Target, an invasion associated locus B family protein from Rhodobacterales: MLKNINKILLTSVFLMGSAAVAQEAGTAEDTPAEAPAATSGAEGLSTGQDLAQQAPEIKNEEIGDWVLRCQALEGGERCQMYQLLRDATDNPVVEVNFFPVDNGGQVAAGGSIVVPLETLLTAQLTVTVDDGAAKRYPFAFCTPNGCVARIGLTAEDIASYKKGAKATVSLVPVTAPDKTVSVDMSLSGFTATYDKMNGQ

Starting binder, a helical minibinder of 82 residues: SRRREFMEEFLRALKANEGKLDEEDKEWLAEMERRVEDAPDDDEAVRELFREMVPRMDDYIKRGIFDTEEISFMFEMFYQFN

Co-folded model of the target and the binder:
Amino acid sequence: MLKNINKILLTSVFLMGSAAVAQEAGTAEDTPAEAPAATSGAEGLSTGQDLAQQAPEIKNEEIGDWVLRCQALEGGERCQMYQLLRDATDNPVVEVNFFPVDNGGQVAAGGSIVVPLETLLTAQLTVTVDDGAAKRYPFAFCTPNGCVARIGLTAEDIASYKKGAKATVSLVPVTAPDKTVSVDMSLSGFTATYDKMNGQ
Amino acid sequence: SRRREFMEEFLRALKANEGKLDEEDKEWLAEMERRVEDAPDDDEAVRELFREMVPRMDDYIKRGIFDTEEISFMFEMFYQFN
Repeated sequence: MLKNINKILLTSVFLMGSAAVAQEAGTAEDTPAEAPAATSGAEGLSTGQDLAQQAPEIKNEEIGDWVLRCQALEGGERCQMYQLLRDATDNPVVEVNFFPVDNGGQVAAGGSIVVPLETLLTAQLTVTVDDGAAKRYPFAFCTPNGCVARIGLTAEDIASYKKGAKATVSLVPVTAPDKTVSVDMSLSGFTATYDKMNGQ
Repeated sequence: SRRREFMEEFLRALKANEGKLDEEDKEWLAEMERRVEDAPDDDEAVRELFREMVPRMDDYIKRGIFDTEEISFMFEMFYQFN
């Protein structure tokens, strides 16, 4: 739970953490014992062996700049598309999830886009594919993880994402309402990931 | 059914987060686990349980019980069945 809230923050913290790479003084990393440590503390090996009893698995597949996250279930497989958007200094800023919708309505895919806290919610989230027309999406609520925009993509929206190179995601900070923060969502691999998410 | 699978997954996610729940929430969780397990495979019975869960799911999301991956999964199921 909190561990997943911290995926974005923990990733940044772990990458900046003193124990990451450099402080283990490289030499120890080259030398250690990749092989033998795997067997010690291995009471869970029997339990790991019993994973053959096929608890649901989460599989991540990178396709272009997207990650297809699939969960095997008794009723079949369920997948979502994911991308973590970063600013120019490589800081994580926005988390994008798209998922299939098949309910006979105008929405072909739904989405959950999470932005930082302290976002001016009345300015809404803006998404622009390449140099096309901007679309605005309302924020629904905020949690400790960030503020969430609920997105419905029509078939026309999906077609524009498939043709595009990038989408610019824009928001307004509450502390600087005359500024716009923009981050790029790569559409590299969008078509292949989207098609695979929908079983194609 | 797909609704039953969703309800079971929601309850499993809530159980994994039970350290964030107060006693009333834990009692609700235990009761719903029993009701979902005991529900007949009748579409109307399953739909009624799902309708009871939606307000609670919305409340727990807004209280920050779930992470963003869990929230996205729950949004998918909500869109699928509404």

The site lies mainly on the target's strands, where nonpolar Phe99, Val114 and Phe141 sit among polar Arg69, Arg78, Gln80, Glu95 and Arg150. The binder meets it chiefly through helix 4. Nothing here is measured in a laboratory: all structures and outcomes are computed predictions. Each step is compared with the working design, the best so far.

## Step 1: S72A

S72A likely disfavors complex formation. In helix 4, the binder's Ser72 hydrogen-bonds to target Gln80 through both side chain and backbone, and rests against target Asn97. With alanine, no reliable pose emerges, suggesting that the hydroxyl helps position the helix. Ser72 stays.

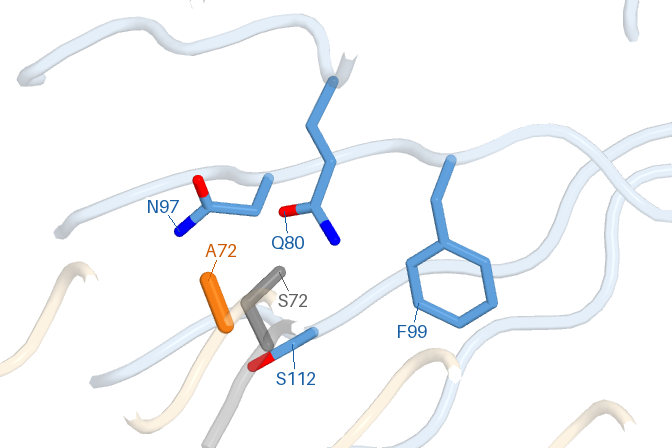
S72A near target Gln80, Asn97, Phe99 and Ser112, with the old side chain gray, the new one orange and target residues blue. These views use one predicted model apiece and draw its polar contacts as dashes; only those that persist from model to model count as bonds in the text.

## Step 2: D58Q

The D58Q variant is predicted to be a weaker binder than the working design. The binder's Asp58, in helix 3, has no lasting target contact, yet glutamine leaves the placement uncertain. The contacts do not explain this. Asp58 stays.

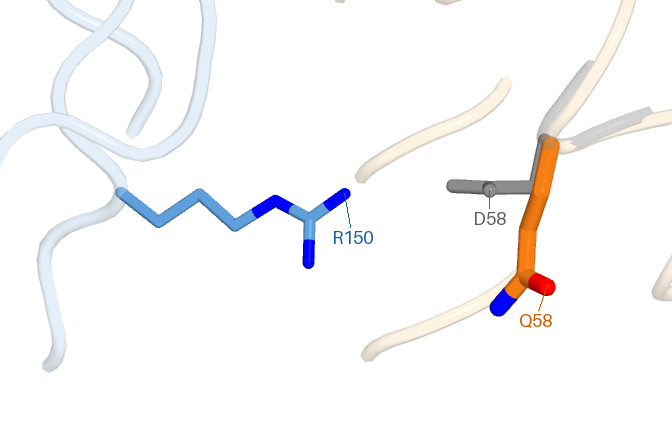
D58Q laid onto the earlier pose, with target Arg150.

## Step 3: I65G

Given I65G, the model expects diminished binding. The binder's Ile65 lies in the loop before helix 4, without consistent target contact. The variant has no dependable pose, perhaps because glycine loosens that loop. Ile65 stays.

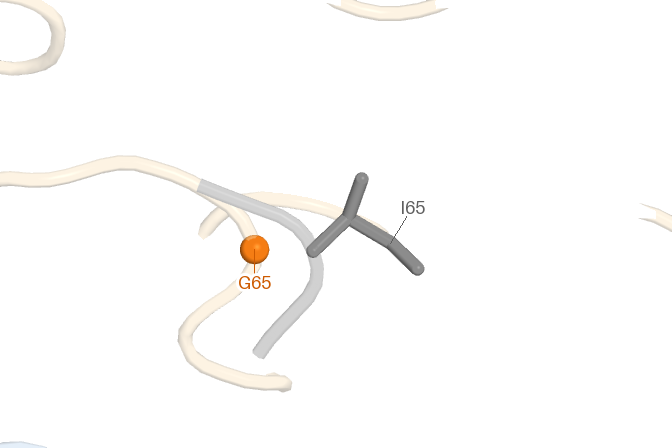
I65G laid onto the earlier pose, with no target residue close enough to draw.

## Step 4: F75E

F75E likely favors complex formation by a large margin. The binder's Phe75, in helix 4, lies against target Phe99, Ser112, Phe141, Val148 and Arg150. Glutamate still touches both phenylalanines and forms a salt bridge with Arg150, so it seems to suit a nonpolar patch bordered by positive charge. The pose also shifts, bringing binder Ala16, Glu69 and Phe73 against target Ala55, Ile58 and Gln71, respectively. This variant becomes the working design.

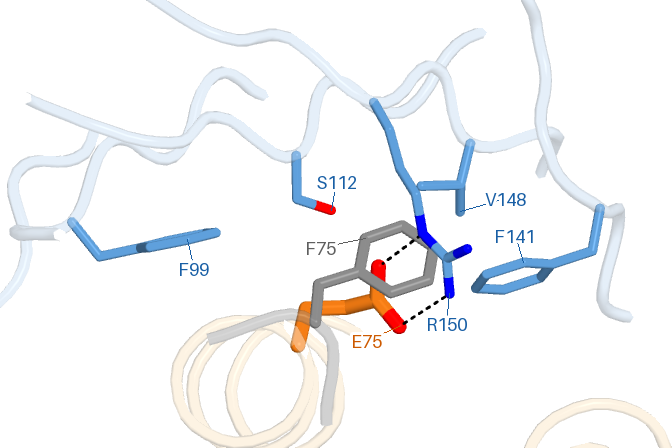
F75E among target Phe99, Ser112, Phe141, Val148 and Arg150.

## Step 5: K15E

The K15E variant is expected to bind about as well as the working design. Neither side chain at this helix 1 position holds a target contact. The pose shifts and a few interactions drop away, including binder Glu76's salt bridge to target Arg78, at little apparent cost. Lys15 stays.

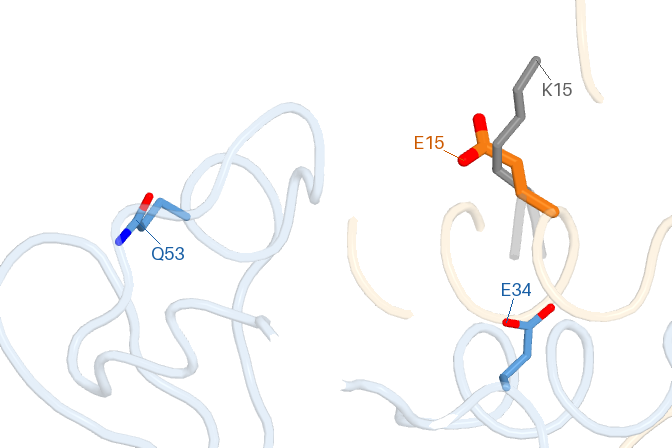
K15E with target Glu34 and Gln53.

## Step 6: M77A

With M77A, predicted binding is essentially unaltered. The binder's Met77, in helix 4, leans on target Arg78. Alanine loses that contact, and binder Glu9 loses a hydrogen bond to target Gln71. Both appear dispensable, but nothing is gained, so Met77 stays.

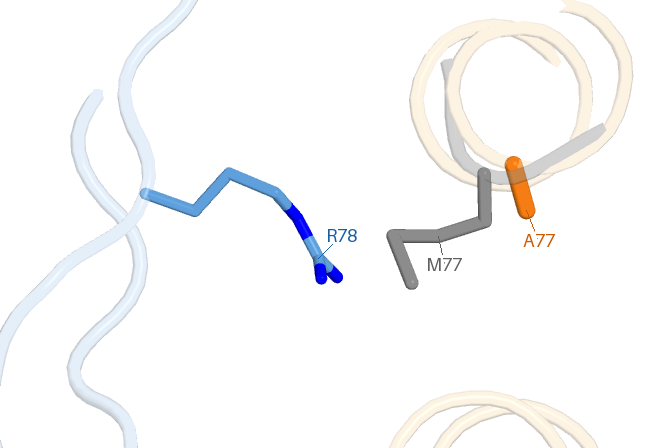
M77A beside target Arg78.

## Step 7: E18R

E18R likely leaves complex formation largely unaffected. Neither glutamate nor arginine at binder position 18, in helix 1, engages the target steadily, which may be why reversing the charge matters little. The salt bridge from binder Glu76 to target Arg78 again disappears. Glu18 stays.

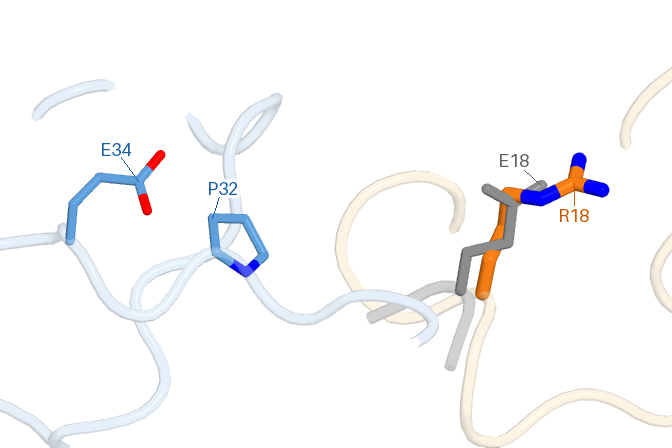
E18R with target Pro32 and Glu34.

## Step 8: R12H

The R12H variant is predicted to be about as good a binder as the working design. In helix 1, binder Arg12 only grazes target Gln54, Ala55 and Pro56. Histidine gives up these contacts, and binder Ala16 leaves target Ala55. Such light touches seem to contribute little. Arg12 stays.

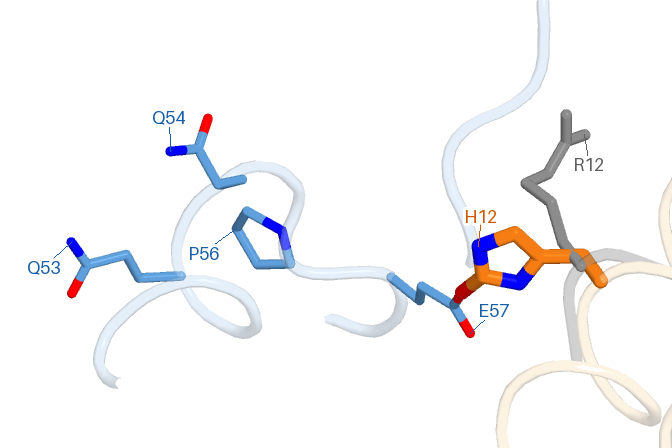
R12H near target Gln53, Gln54, Pro56 and Glu57.

## Step 9: T68Y

Given T68Y, the model expects greatly diminished binding. The binder's Thr68, early in helix 4, hydrogen-bonds to target Glu95 and fits against Glu95, Val114 and Asn145. Tyrosine hydrogen-bonds to target Arg69 and Tyr82 instead, loses Val114 and Asn145, and shifts the pose. The ring is plausibly too bulky here, and new hydrogen bonds do not compensate. Thr68 stays.

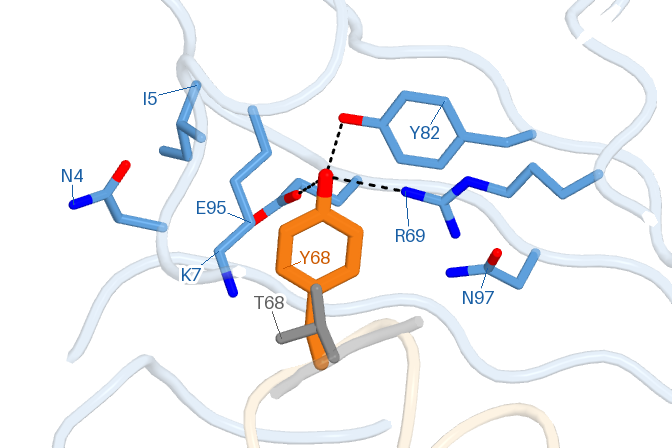
T68Y among target Arg69, Tyr82, Glu95 and Asn97.

## Step 10: I71V

I71V likely has little effect on complex formation. The binder's Ile71, in helix 4, brushes target Phe141 and Thr143; valine, one carbon smaller, brushes only Phe141. Trimming so marginal a contact seems harmless. Ile71 stays.

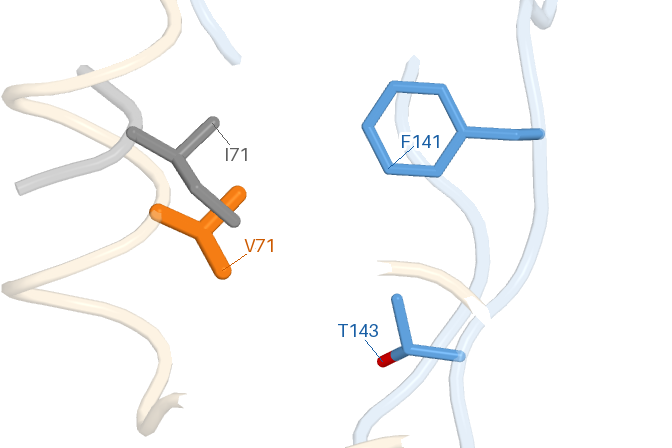
I71V beside target Phe141 and Thr143.

## Step 11: D67Y

The D67Y variant is expected to be a far weaker binder than the working design. Binder Asp67, in the loop entering helix 4, makes only faint contact with target Asn145. Tyrosine reaches target Leu15, but its neighbors suffer: binder Phe66 loses its backbone hydrogen bond to Asn145, and binder Thr68 loses both its hydrogen bond to target Glu95 and its contact with Asn145. Aspartate often caps the start of a helix, and may organize this stretch. Asp67 stays.

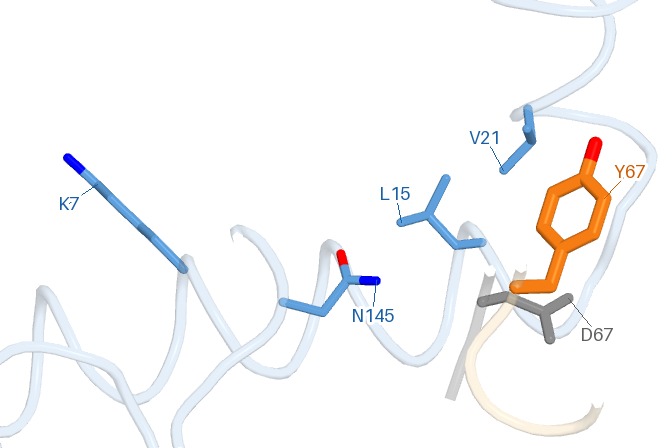
D67Y with target Lys7, Leu15, Val21 and Asn145.

## Step 12: E76T

With E76T, predicted binding is sharply diminished. The binder's Glu76, in helix 4, lies along target Arg78 and Phe99, pairs with Arg78's charge and hydrogen-bonds to target Gln80. Threonine yields no trustworthy pose. Since steps 5 and 7 tolerate losing the salt bridge, the likelier causes are threonine's short reach and its poorer fit in a helix. Glu76 stays.

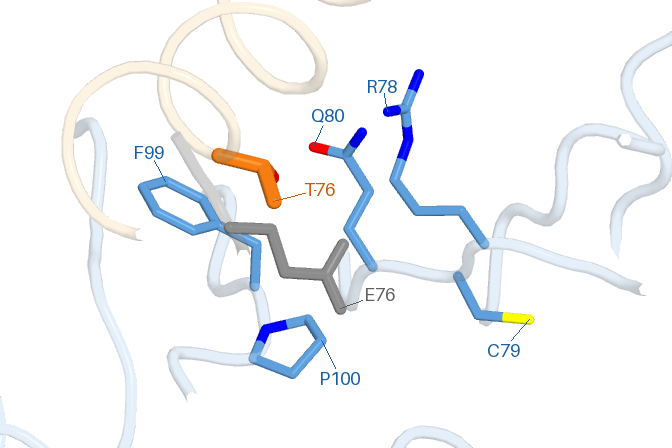
E76T near target Arg78, Gln80 and Phe99.

## Step 13: E69D

E69D likely disfavors complex formation. The binder's Glu69, in helix 4, rests on target Ile58 and Arg69 and forms a salt bridge with that arginine. Aspartate keeps the charge but scarcely reaches either, and binder Thr68 slips off target Asn145. One methylene of length appears to matter. Glu69 stays.

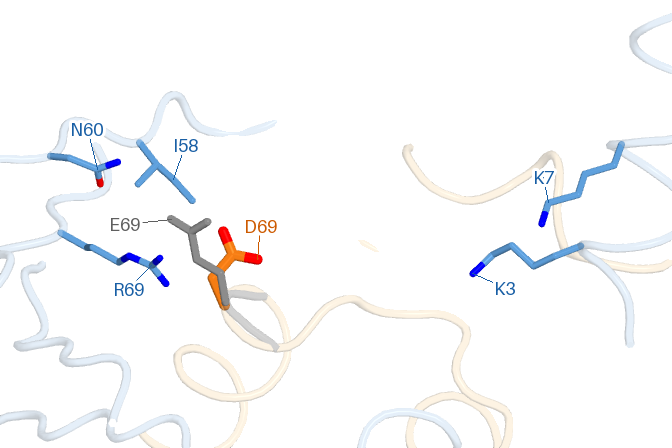
E69D near target Ile58, Asn60 and Arg69.

## Step 14: E75A

The E75A variant is predicted to be a weaker binder than the working design. Alanine at binder position 75 keeps target Phe99 but loses Phe141 and the Arg150 salt bridge. Binder Tyr79 also loses its contact with Arg150 and a hydrogen bond to the backbone of target Gly111. Glutamate's advantage over phenylalanine therefore seems to involve more than reduced bulk. Glu75 stays.

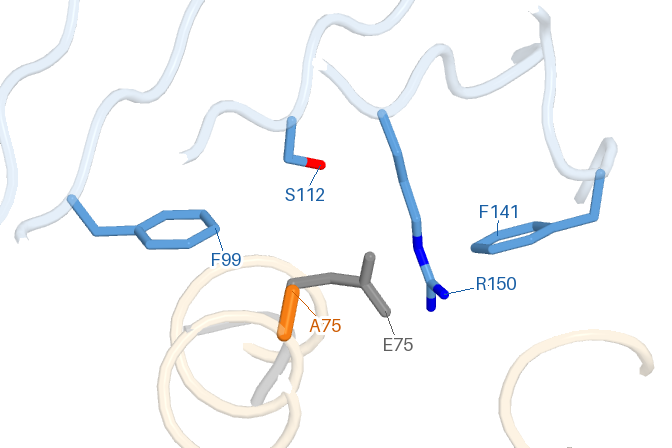
E75A among target Phe99, Ser112, Phe141 and Arg150.

## Step 15: E9D

Given E9D, the model expects roughly unaltered binding. In the working design, binder Glu9 in helix 1 hydrogen-bonds to target Gln71. Aspartate forms a salt bridge with target Arg78 instead, apparently an even exchange of polar contacts. Glu9 stays.

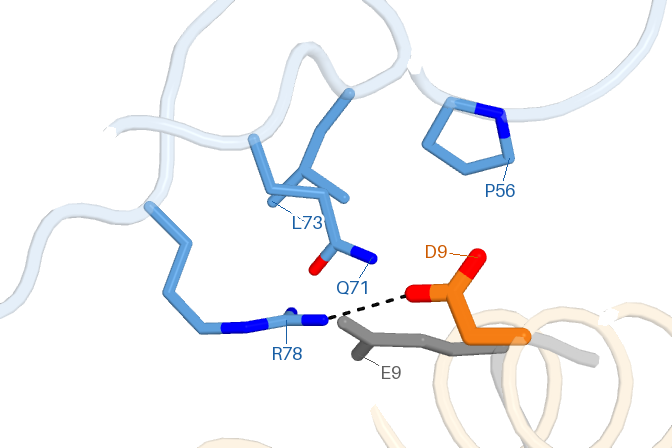
E9D near target Pro56, Gln71, Leu73 and Arg78.

## Step 16: E69R

E69R likely leaves complex formation about the same. Arginine at binder position 69 cannot keep the salt bridge to target Arg69, but still lies against that residue and target Ile58. Read alongside E69D, this suggests that length and packing count for more than charge here. Glu69 stays.

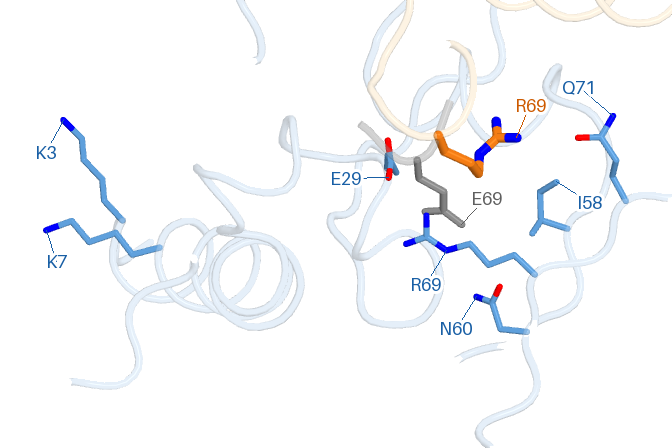
E69R near target Ile58, Asn60, Arg69 and Gln71.

## Step 17: F73L

The F73L variant is predicted to bind more weakly than the working design. The binder's Phe73, in helix 4, spans target Ile58, Arg69, Gln71, Arg78 and Gln80. Leucine retains only Arg78, and binder Glu69 also loses Ile58. A broad ring seems to cover this surface better than a branched aliphatic chain. Phe73 stays.

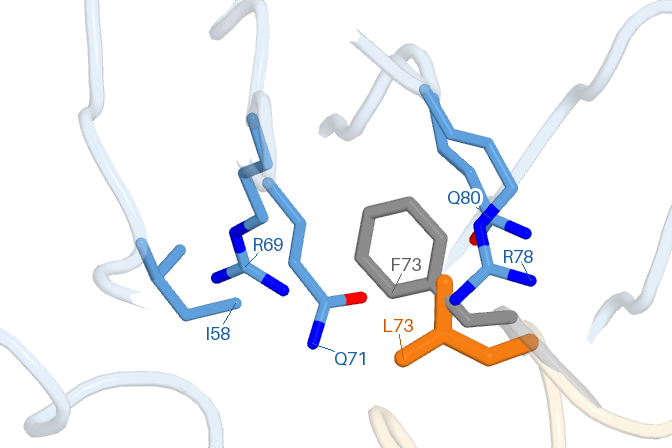
F73L among target Ile58, Arg69, Gln71, Arg78 and Gln80.

## Step 18: E9F

With E9F, the model expects improved binding. Binder position 9 trades its hydrogen bond to target Gln71 for a ring lying against target Pro56, Ile58 and Gln71. Binder Ala13 also meets Pro56, while binder Phe73 gives up Gln71 and Arg78. Covering this partly nonpolar patch seems more useful than the polar contact made by either acidic residue. The replacement is kept.

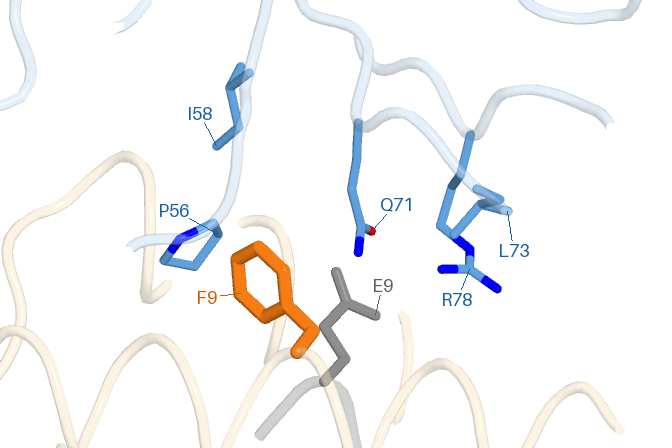
E9F near target Pro56, Ile58, Gln71, Leu73 and Arg78.

## The final design

The best design overall combines F75E and E9F. It has a confidently modelled interface and is predicted to bind far better than the starting binder.

Final sequence: SRRREFMEFFLRALKANEGKLDEEDKEWLAEMERRVEDAPDDDEAVRELFREMVPRMDDYIKRGIFDTEEISFMEEMFYQFN

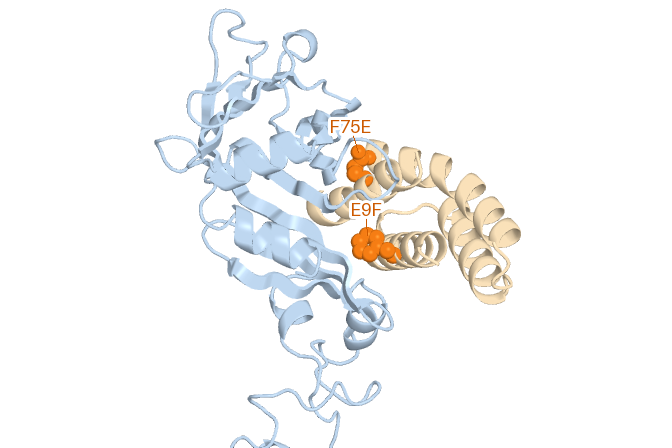
The final complex, with the target pale blue, the binder pale orange and the side chains changed from the start as orange spheres.

## What this target wants

The predictions favor an interface carried by binder helix 4, with small polar residues where it sits close: Thr68 at target Glu95 and Ser72 at target Gln80. They favor longer side chains at binder positions 69, 75 and 76. Glutamate or arginine serves at 69; glutamate at 75 joins target Phe99 and Phe141 to Arg150; glutamate at 76 reaches target Arg78, Gln80 and Phe99. Aromatic rings are preferred at binder positions 73 and 9, covering the area around target Ile58. Binder Tyr79 also makes extensive contacts, but is never varied.

The predictions argue against tyrosine at binder positions 67 and 68, against removing the Ser72 hydroxyl, and against smaller side chains at 69, 73, 75 and 76. They also favor keeping binder Asp58 and Ile65, although neither holds a steady target contact. The replacements tried at binder positions 12, 15, 18, 71 and 77 make little predicted difference.